Mutating an antibody Fv against a JAB domain-containing protein

The target is a JAB domain-containing protein from candidate division MSBL1, with this sequence: MGKKMKVFFKDKVWKKMRKVSKDEFPNEAASLLVGRKKNEVFKVEKMIEAKNSQRSRISFQIDPQFLVDTLDKFEGMDMELIGFYHSHPNLHAFVSERDEKFMKLWPSRVWVIGGTDDRGEVTEVRAFVWRDGVEGVNVESKA

The starting Fv, numbered sequentially along each of VH and VL, is: VH: EVQLVESGGGLVKPGGSLKLSCTASGFTFSSNDMSWVRQTPEKRLEWVAFISYDGSEKYYPDTVKGRFTISRDNAENTLYLQMSSLKSEDTAIYYCARLRLHILEYWGLGTTLTVSS VL: DIQMTQSPSSLSASLGGRVTITCKASQDIRDYLAWYQHKPGKGPRLLIHYADGLDPGIPSRFSGSGSGRDYSFSISNLEPEDVATYYCLQVYPLFSFGAGTKLELK

Backbone model:
């Protein structure tokens, strides 16, 4: 029986994820997940908000220059881009055809998706990785 | 300063094998996806291999699938391309390239492979 | 697989002039397109990322535009160092290059 990958969020980062999603509602929120990956475990140390360059509830695109500038700040700090977060406003947390195409661009990075209700409150959080197809990742948060 | 230095090119007969190396410096190698790209004698650029930052995912075009293997040693900051069953159409200058944001952002100077009887 | 059709295959233009190169994708590539300059004896140099984004350190006389399947690249105020071959590359999600455009000065 294979061991499923995991993603860990500290309480502070978990709360930030929910706040960002509500603040951007009804638009998709987008964030970088920065931290460490060891074996089958992603440890999220920081969540960095990014402007969504398209105002669509079903699309996700981050300004490339913002990504480069942000990641350069973490060079040498023993942290790396390990994943992405985006919200699905008033929808469930699922991998769309568009999400799947973006996941292929970034293999071995965790994709965390938050589904919200019609008021922007996060009601469902799921995570995925591209590894020869879409594979589920266990989401854990610690207080 | 970012540097990528390819080596291991040479003259090989059809059906032969060769392993290329690319040594990286000036950036965190283990945080970057990498690729090999070749330039043919006709001056066309062709992508030949991709490897994820952790080495777990590898992609190839059909033209080289099954004959070429990309690999990396993150402890030695080195990228490899193992080539086998070489054909005359594999003759090219081979570049290693770093990806930033899934774009081939920085390229080495290249190493030349000639496949000739 | 996504095919990239780059036009023209060669150009000849005067110093201080302007040239435009086009690439057409066989399907929508969602602005996942880059432009490169290549000179003999050197590795290709990234100029434009994501269709219209100027890479850091690249002069503003280089520009890119387009969307969907149709993309353009322009050089204004041509200088002698612009003599090179130029390529487009799509990256959505794998990699396909245009055939290249050789630029010469009159």
């Amino acid at each position: 029986m294979g061991k499923k990958m995991k993603v860990f969020f500290k309480d502070k980062v978990w709360k930030k994820m929910r706040k960002v999603s509500k603040d951007e509602f009804p638009n998709e929120a987008a964030s970088l997940l920065v931290g460490r990956k060891k074996n089958e475990v992603f440890k999220v140390e920081k969540m960095i908000e990014a402007k969504n360059s398209q105002r669509s509830r079903i699309s996700f695109q981050i300004d490339p220059q913002f990504l480069v500038d942000t990641l350069d700040k973490f060079e040498g700090m023993d942290m790396e881009l390990i994943g992405f977060y985006h919200s699905h406003p008033n929808l469930h947390a699922f991998v769309s055809e568009r999400d799947e195409k973006f996941m292929k661009l970034w293999p071995s990075r965790v994709w965390v998706i938050g589904g919200t209700d019609d008021r922007g409150e996060v009601t469902e959080v799921r995570a995925f990785v591209w590894r020869d197809g879409v594979e589920g990742v266990n989401v854990e948060s610690k207080a | 300063e970012v540097q990528l230095v390819e080596s291991g090119g040479g003259l090989v007969k059809p059906g032969g094998s060769l392993k290329l190396s690319c040594t990286a410096s000036g950036f965190t190698f283990s945080s970057n996806d990498m690729s090999w790209v070749r330039q043919t004698p006709e001056k066309r650029l062709e992508w030949v291999a991709f490897i994820s930052y952790d080495g777990s995912e590898k992609y190839y075009p059909d033209t080289v699938k099954g004959r070429f293997t990309i690999s990396r040693d993150n402890a030695e900051n080195t990228l490899y391309l193992q080539m086998s069953s070489l054909k005359s159409e594999d003759t090219a200058i081979y570049y290693c390239a770093r990806l930033r944001l899934h774009i081939l952002e920085y390229w080495g100077l290249g190493t030349t492979l000639t496949v000739s009887s | 697989d996504i095919q990239m059709t780059q036009s023209p295959s060669s150009l000849s233009a005067s110093l201080g002039g302007r040239v435009t190169i086009t690439c057409k994708a066989s399907q929508d590539i969602r602005d996942y397109l880059a432009w490169y300059q290549h000179k003999p004896g050197k590795g290709p140099r990234l100029l434009i990322h994501y269709a219209d984004g100027l890479d850091p350190g690249i002069p503003s006389r280089f520009s890119g535009s387009g969307s969907g399947r149709d993309y353009s690249f322009s050089i204004s105020n041509l200088e002698p160092e612009d003599v090179a071959t130029y390529y487009c590359l799509q990256v959505y999600p794998l990699f396909s290059f245009g055939a290249g455009t050789k630029l010469e000065l009159k």

All structures and effects on binding described here are a structure prediction model's presumably reasonable guesses, and none has been measured.

Round 1. VL Tyr32, in CDR-L1, rests against target Phe102 and Leu105. Is the mutation VL Tyr32Phe affinity-enhancing, affinity-reducing or affinity-neutral?

Prediction: Affinity-enhancing, and the variant becomes the running best. Phe32 keeps Leu105, though not Phe102 in this model. Elsewhere, VH Tyr53 gains target Lys37, VH Leu101 gains target Leu71, and VH Tyr59 loses its hydrogen bond to target Trp130. A ring without a hydroxyl may better suit this nonpolar patch.

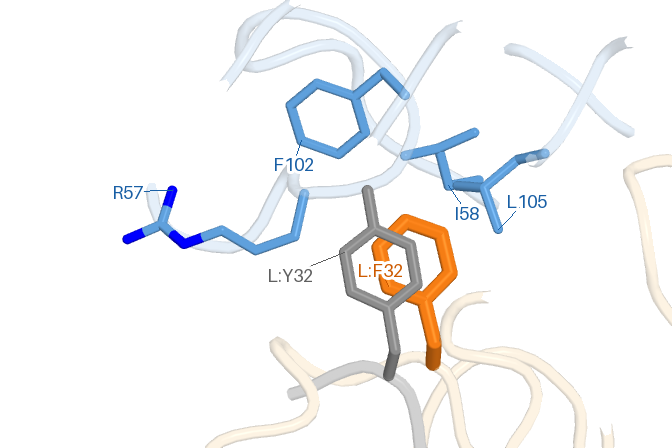
VL Tyr32Phe, with the old side chain gray, the new one orange, and target Arg57, Ile58, Phe102 and Leu105 blue. Each close-up shows one of several predicted models, with close polar atoms joined by dashes; the text counts only contacts that most of the models share.

Round 2. VH Arg100, in CDR-H3, forms a salt bridge with Asp72 on a target helix. Suppose someone swaps in VH Arg100Glu. Would that be an upgrade for binding?

Prediction: No, a large downgrade, so Arg100 stays. The variant cannot be placed reliably on the target. Reversing the charge probably replaces attraction to Asp72 with repulsion.

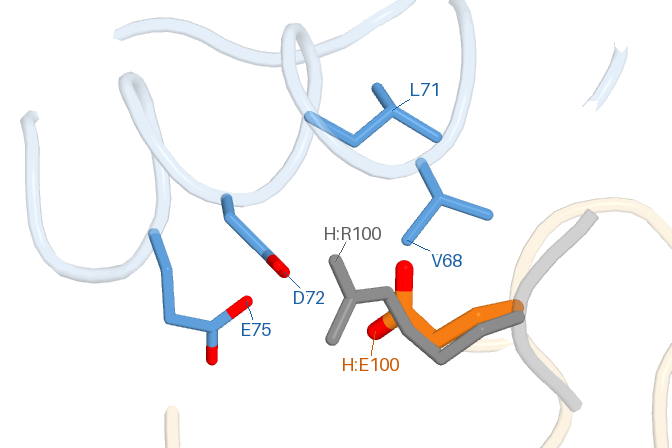
VH Arg100Glu, laid onto the earlier design's pose, with target Val68, Leu71, Asp72 and Glu75.

Round 3. VH Phe27, in CDR-H1, only grazes target Glu75. Does the VH Phe27Gly variant enhance binding to the target?

Prediction: No, it greatly reduces binding, and Phe27 is kept. No trustworthy complex emerges, and so faint a contact does not explain the loss. The ring may support CDR-H1 from within, whereas glycine would leave a cavity and a floppier loop.

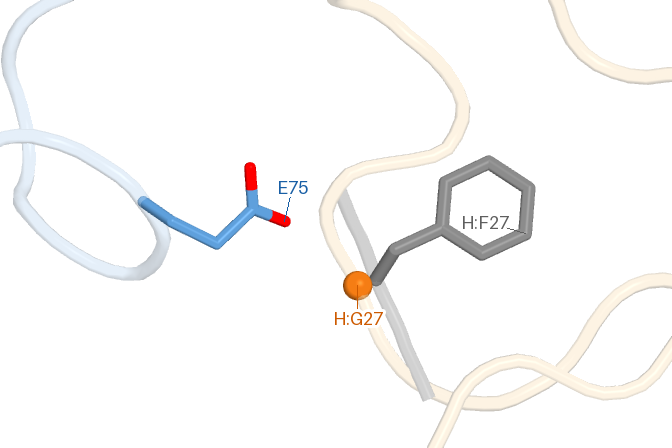
VH Phe27Gly, laid onto the earlier design's pose, with target Glu75.

Round 4. VH Tyr53, in CDR-H2, lies against target Lys37, Ser108 and Arg109 and hydrogen-bonds to the Ser108 backbone. In which direction does VH Tyr53Ser shift affinity?

Prediction: Downward; affinity likely drops sharply, and the mutation is discarded. How this variant would bind is uncertain. Serine retains a hydroxyl, but is probably too short to reach the same backbone or cover the surface under the ring.

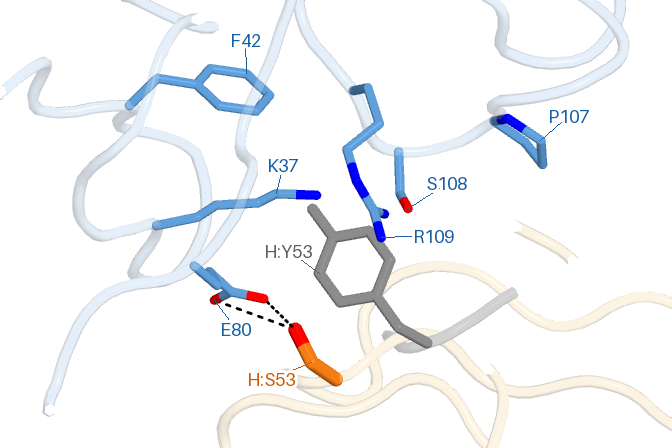
VH Tyr53Ser with target Lys37, Phe42, Glu80, Pro107, Ser108 and Arg109.

Round 5. VH Tyr53 thus still spans target Lys37, Ser108 and Arg109. Relative to the running best, is the VH Tyr53Pro variant a tighter or a looser binder?

Prediction: Much looser, so tyrosine remains. Again the model finds no dependable arrangement. Proline offers neither the aromatic surface nor the hydroxyl, and its constrained backbone may also distort CDR-H2.

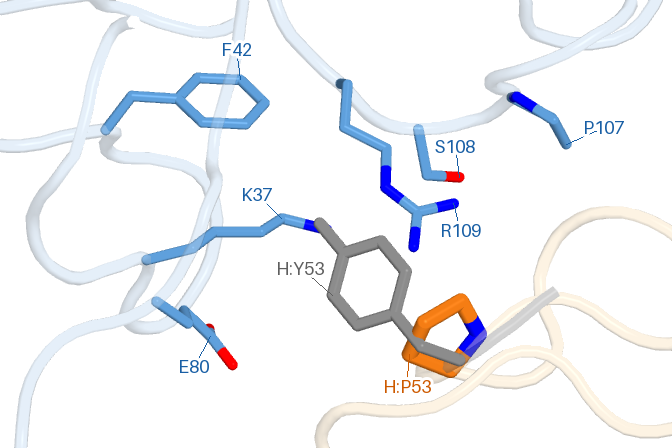
VH Tyr53Pro, laid onto the earlier design's pose, with target residues including Lys37, Ser108 and Arg109.

Round 6. VH Asp33, in CDR-H1, makes a salt bridge with Arg109 in a target loop. How would you categorise VH Asp33Glu: affinity-enhancing, affinity-reducing or affinity-neutral?

Prediction: Affinity-reducing, and Asp33 stays. Glu33 forms the same salt bridge, so the contacts do not account for the result. Perhaps the longer side chain must bend awkwardly, or give up more freedom, to hold its charge in place.

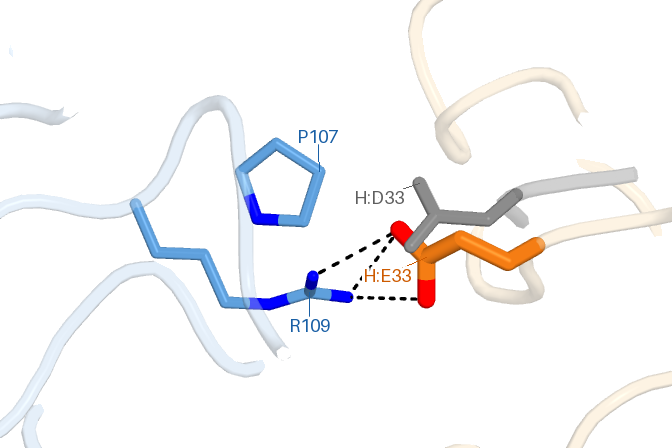
VH Asp33Glu with target Pro107 and Arg109.

Round 7. In CDR-H2, VH Tyr53 combines packing against target Lys37, Ser108 and Arg109 with a hydrogen bond to the Ser108 backbone. Suppose the mutation is VH Tyr53Leu. Would that be an upgrade?

Prediction: No, a downgrade, and the running best stands. Leu53 touches only Arg109, and the hydrogen bond is gone. The loss is milder than with serine or proline, which suggests that hydrophobic bulk does part of tyrosine's job, while the rest needs its reach or its hydroxyl.

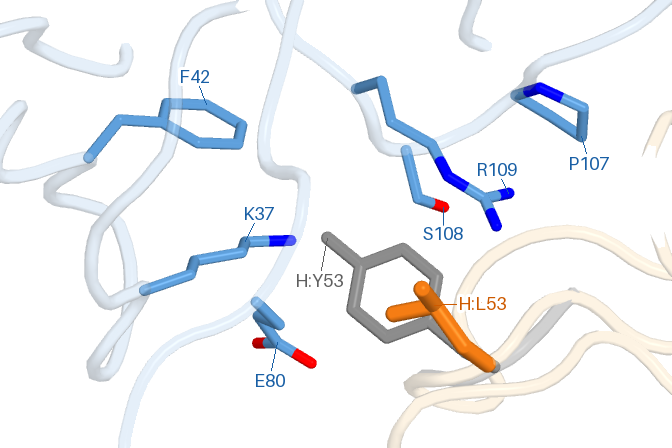
VH Tyr53Leu with target Lys37, Phe42, Glu80, Pro107, Ser108 and Arg109.

Round 8. VH Leu101, in CDR-H3, sits on a hydrophobic patch formed by target Leu67, Val68, Leu71 and Trp106. Does the VH Leu101Ile variant enhance binding?

Prediction: Yes, it greatly enhances binding, and the mutation joins VL Tyr32Phe in the running best. Ile101 touches only Leu67 and Val68, while hydrogen bonds appear from VH Thr28 to target Glu75 and from VH Tyr59 to target Trp130. The local contacts alone do not explain the gain. Isoleucine branches closer to the backbone, which may steady the loop or let the whole Fv seat better.

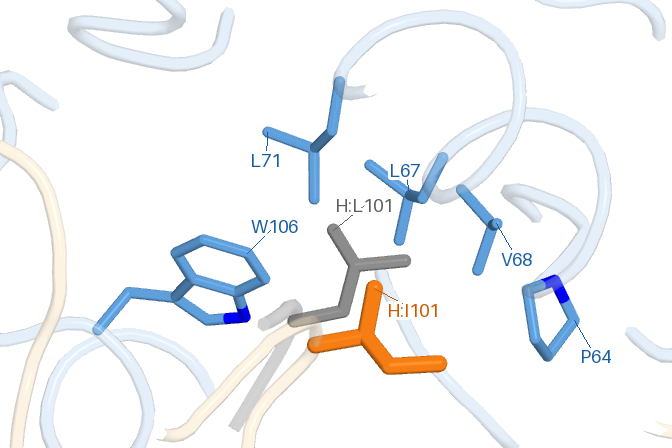
VH Leu101Ile with target Pro64, Leu67, Val68, Leu71 and Trp106.

Round 9. In the current running best, VL Phe32 of CDR-L1 nestles against target Ile58, Phe102 and Leu105. Which way does VL Phe32Asp shift affinity?

Prediction: Downward; affinity likely drops a long way, so Phe32 is retained. Asp32 makes no lasting contact with the target. Other contacts shift: VL Tyr92 picks up target Leu105, for example, while VH Thr28 loses its backbone hydrogen bond to target Glu75. A small, charged side chain is probably a poor match for a greasy patch that either aromatic ring can cover.

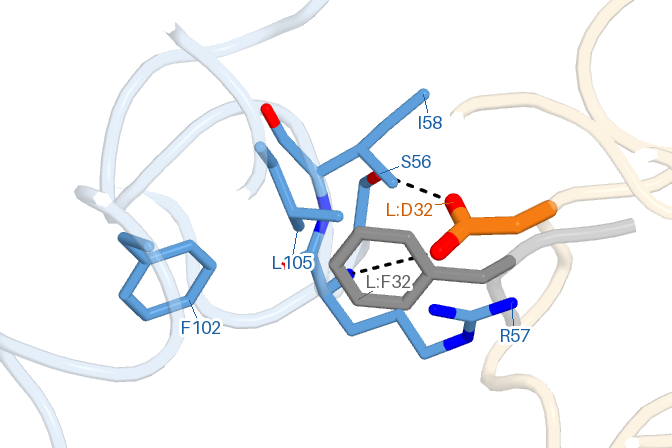
VL Phe32Asp with target Ser56, Arg57, Ile58, Phe102 and Leu105.

Round 10. VH His102, in CDR-H3, leans on target Leu105 and hydrogen-bonds to its backbone. Is the VH His102Met variant a tighter or a looser binder than the running best?

Prediction: Far looser, and His102 stays. The modelled complex is too uncertain to show new contacts. Methionine could plausibly pack against leucine, but it lacks histidine's ring nitrogens, so losing the hydrogen bond is a likely cause.

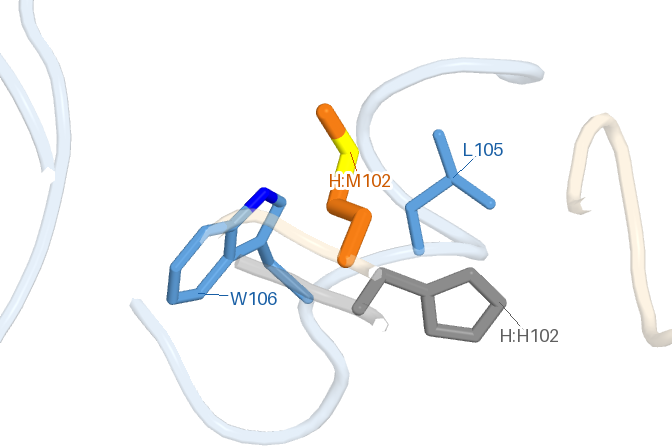
VH His102Met with target Leu105 and Trp106.

Round 11. VH Ser31, in CDR-H1, hydrogen-bonds to target Glu80. Does VH Ser31Asp count as affinity-enhancing, affinity-reducing or affinity-neutral?

Prediction: Strongly affinity-reducing, so serine is kept. The variant settles into no convincing position on the target. Aspartate replaces a hydrogen-bond donor with a negative charge, which Glu80 presumably repels.

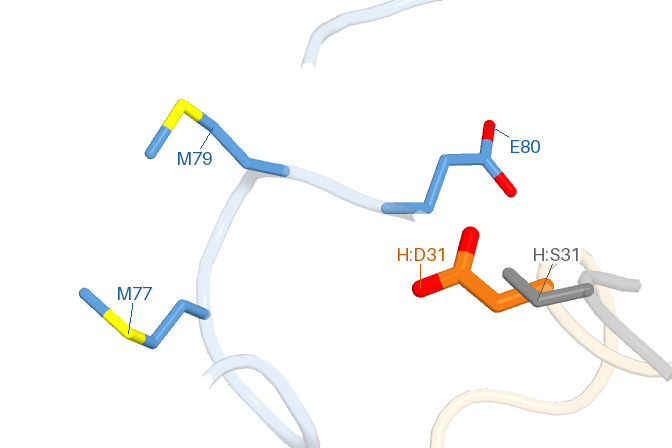
VH Ser31Asp with target Met77, Met79 and Glu80.

Round 12. VH Glu57, in CDR-H2, lies along target Pro107 and Arg131 and hydrogen-bonds to the backbone of target Asp132. Suppose someone swaps in VH Glu57Gln. Would that be an upgrade?

Prediction: No, more of a wash, and the running best keeps Glu57. Gln57 makes the same contacts, and VL Phe32 additionally meets target Arg57. Shape and hydrogen bonding seem to matter more here than charge, despite the nearby Arg131.

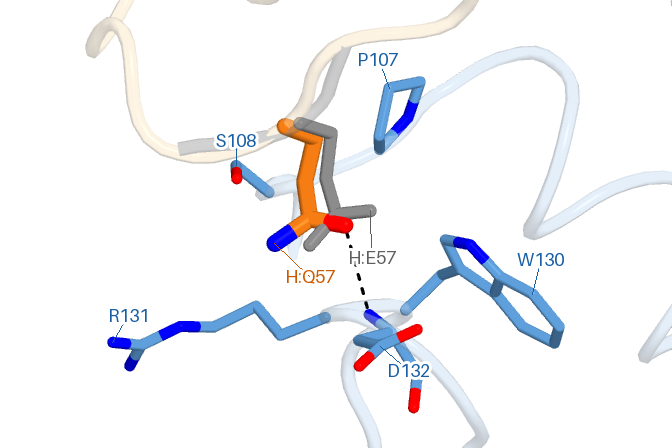
VH Glu57Gln with target Pro107, Ser108, Trp130, Arg131 and Asp132.

Round 13. VL Pro93, in CDR-L3, has just a glancing contact with target Leu105. Does the VL Pro93Asp variant enhance binding?

Prediction: Yes, it enhances binding and becomes the running best. Asp93 forms a salt bridge with Lys101 on a target helix. The gain probably comes from giving a little-used position a charge that complements its neighbour on the target.

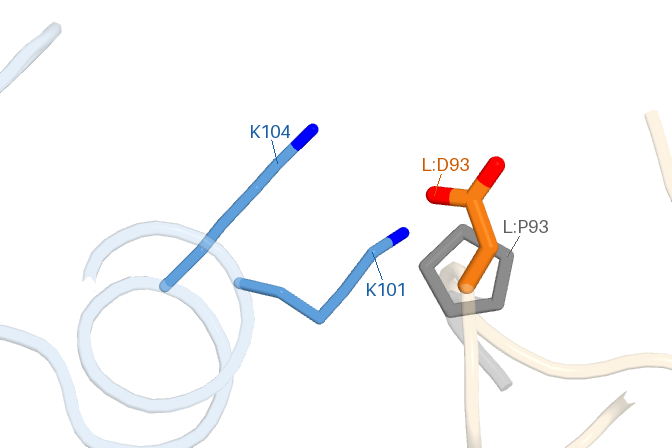
VL Pro93Asp with target Lys101 and Lys104.

Round 14. With VL Asp93 in place, VH Glu57 still contacts target Pro107, Arg131 and the Asp132 backbone. In which direction does VH Glu57Gln shift affinity on this background?

Prediction: Neither direction; affinity is likely about the same, and Glu57 remains. Glutamine again preserves the packing and the hydrogen bond, supporting the inference that this charge is dispensable.

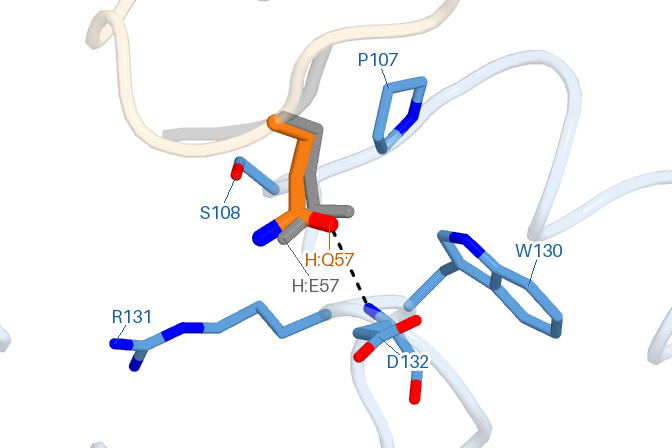
VH Glu57Gln beside target Pro107, Ser108, Trp130, Arg131 and Asp132.

The best design overall carries VL Tyr32Phe, VH Leu101Ile and VL Pro93Asp. It is predicted to bind far better than the start, and its interface is modelled with confidence. Its sequence is: VH: EVQLVESGGGLVKPGGSLKLSCTASGFTFSSNDMSWVRQTPEKRLEWVAFISYDGSEKYYPDTVKGRFTISRDNAENTLYLQMSSLKSEDTAIYYCARLRIHILEYWGLGTTLTVSS VL: DIQMTQSPSSLSASLGGRVTITCKASQDIRDFLAWYQHKPGKGPRLLIHYADGLDPGIPSRFSGSGSGRDYSFSISNLEPEDVATYYCLQVYDLFSFGAGTKLELK

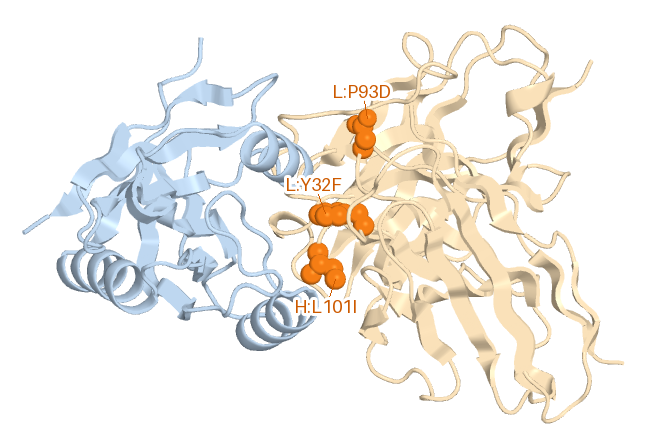
The whole final complex, with the target pale blue, the binder pale orange and the side chains that differ from the start as orange spheres.

Against this target, the predictions favor well-fitted nonpolar side chains on the hydrophobic helical surfaces: isoleucine over leucine at VH 101, facing target Leu67 and Val68, and phenylalanine over tyrosine at VL 32, facing target Phe102 and Leu105. Around these they favor complementary charges, pairing VH Arg100 with target Asp72, VH Asp33 with target Arg109, and VL Asp93 with target Lys101. They also favor rings that both pack and hydrogen-bond to the target backbone, VH Tyr53 and VH His102, and a small donor, VH Ser31, beside target Glu80. VH 57 accepts either glutamate or glutamine.

The changes to avoid, all expected to weaken binding, are acids at VH 31 or VH 100 opposite the target's own acids, aspartate at VL 32, the longer glutamate at VH 33, and nonaromatic replacements like those tried at VH 53 and VH 102. The predictions also favor keeping VH Phe27, which suggests that a residue can matter greatly while hardly meeting the target.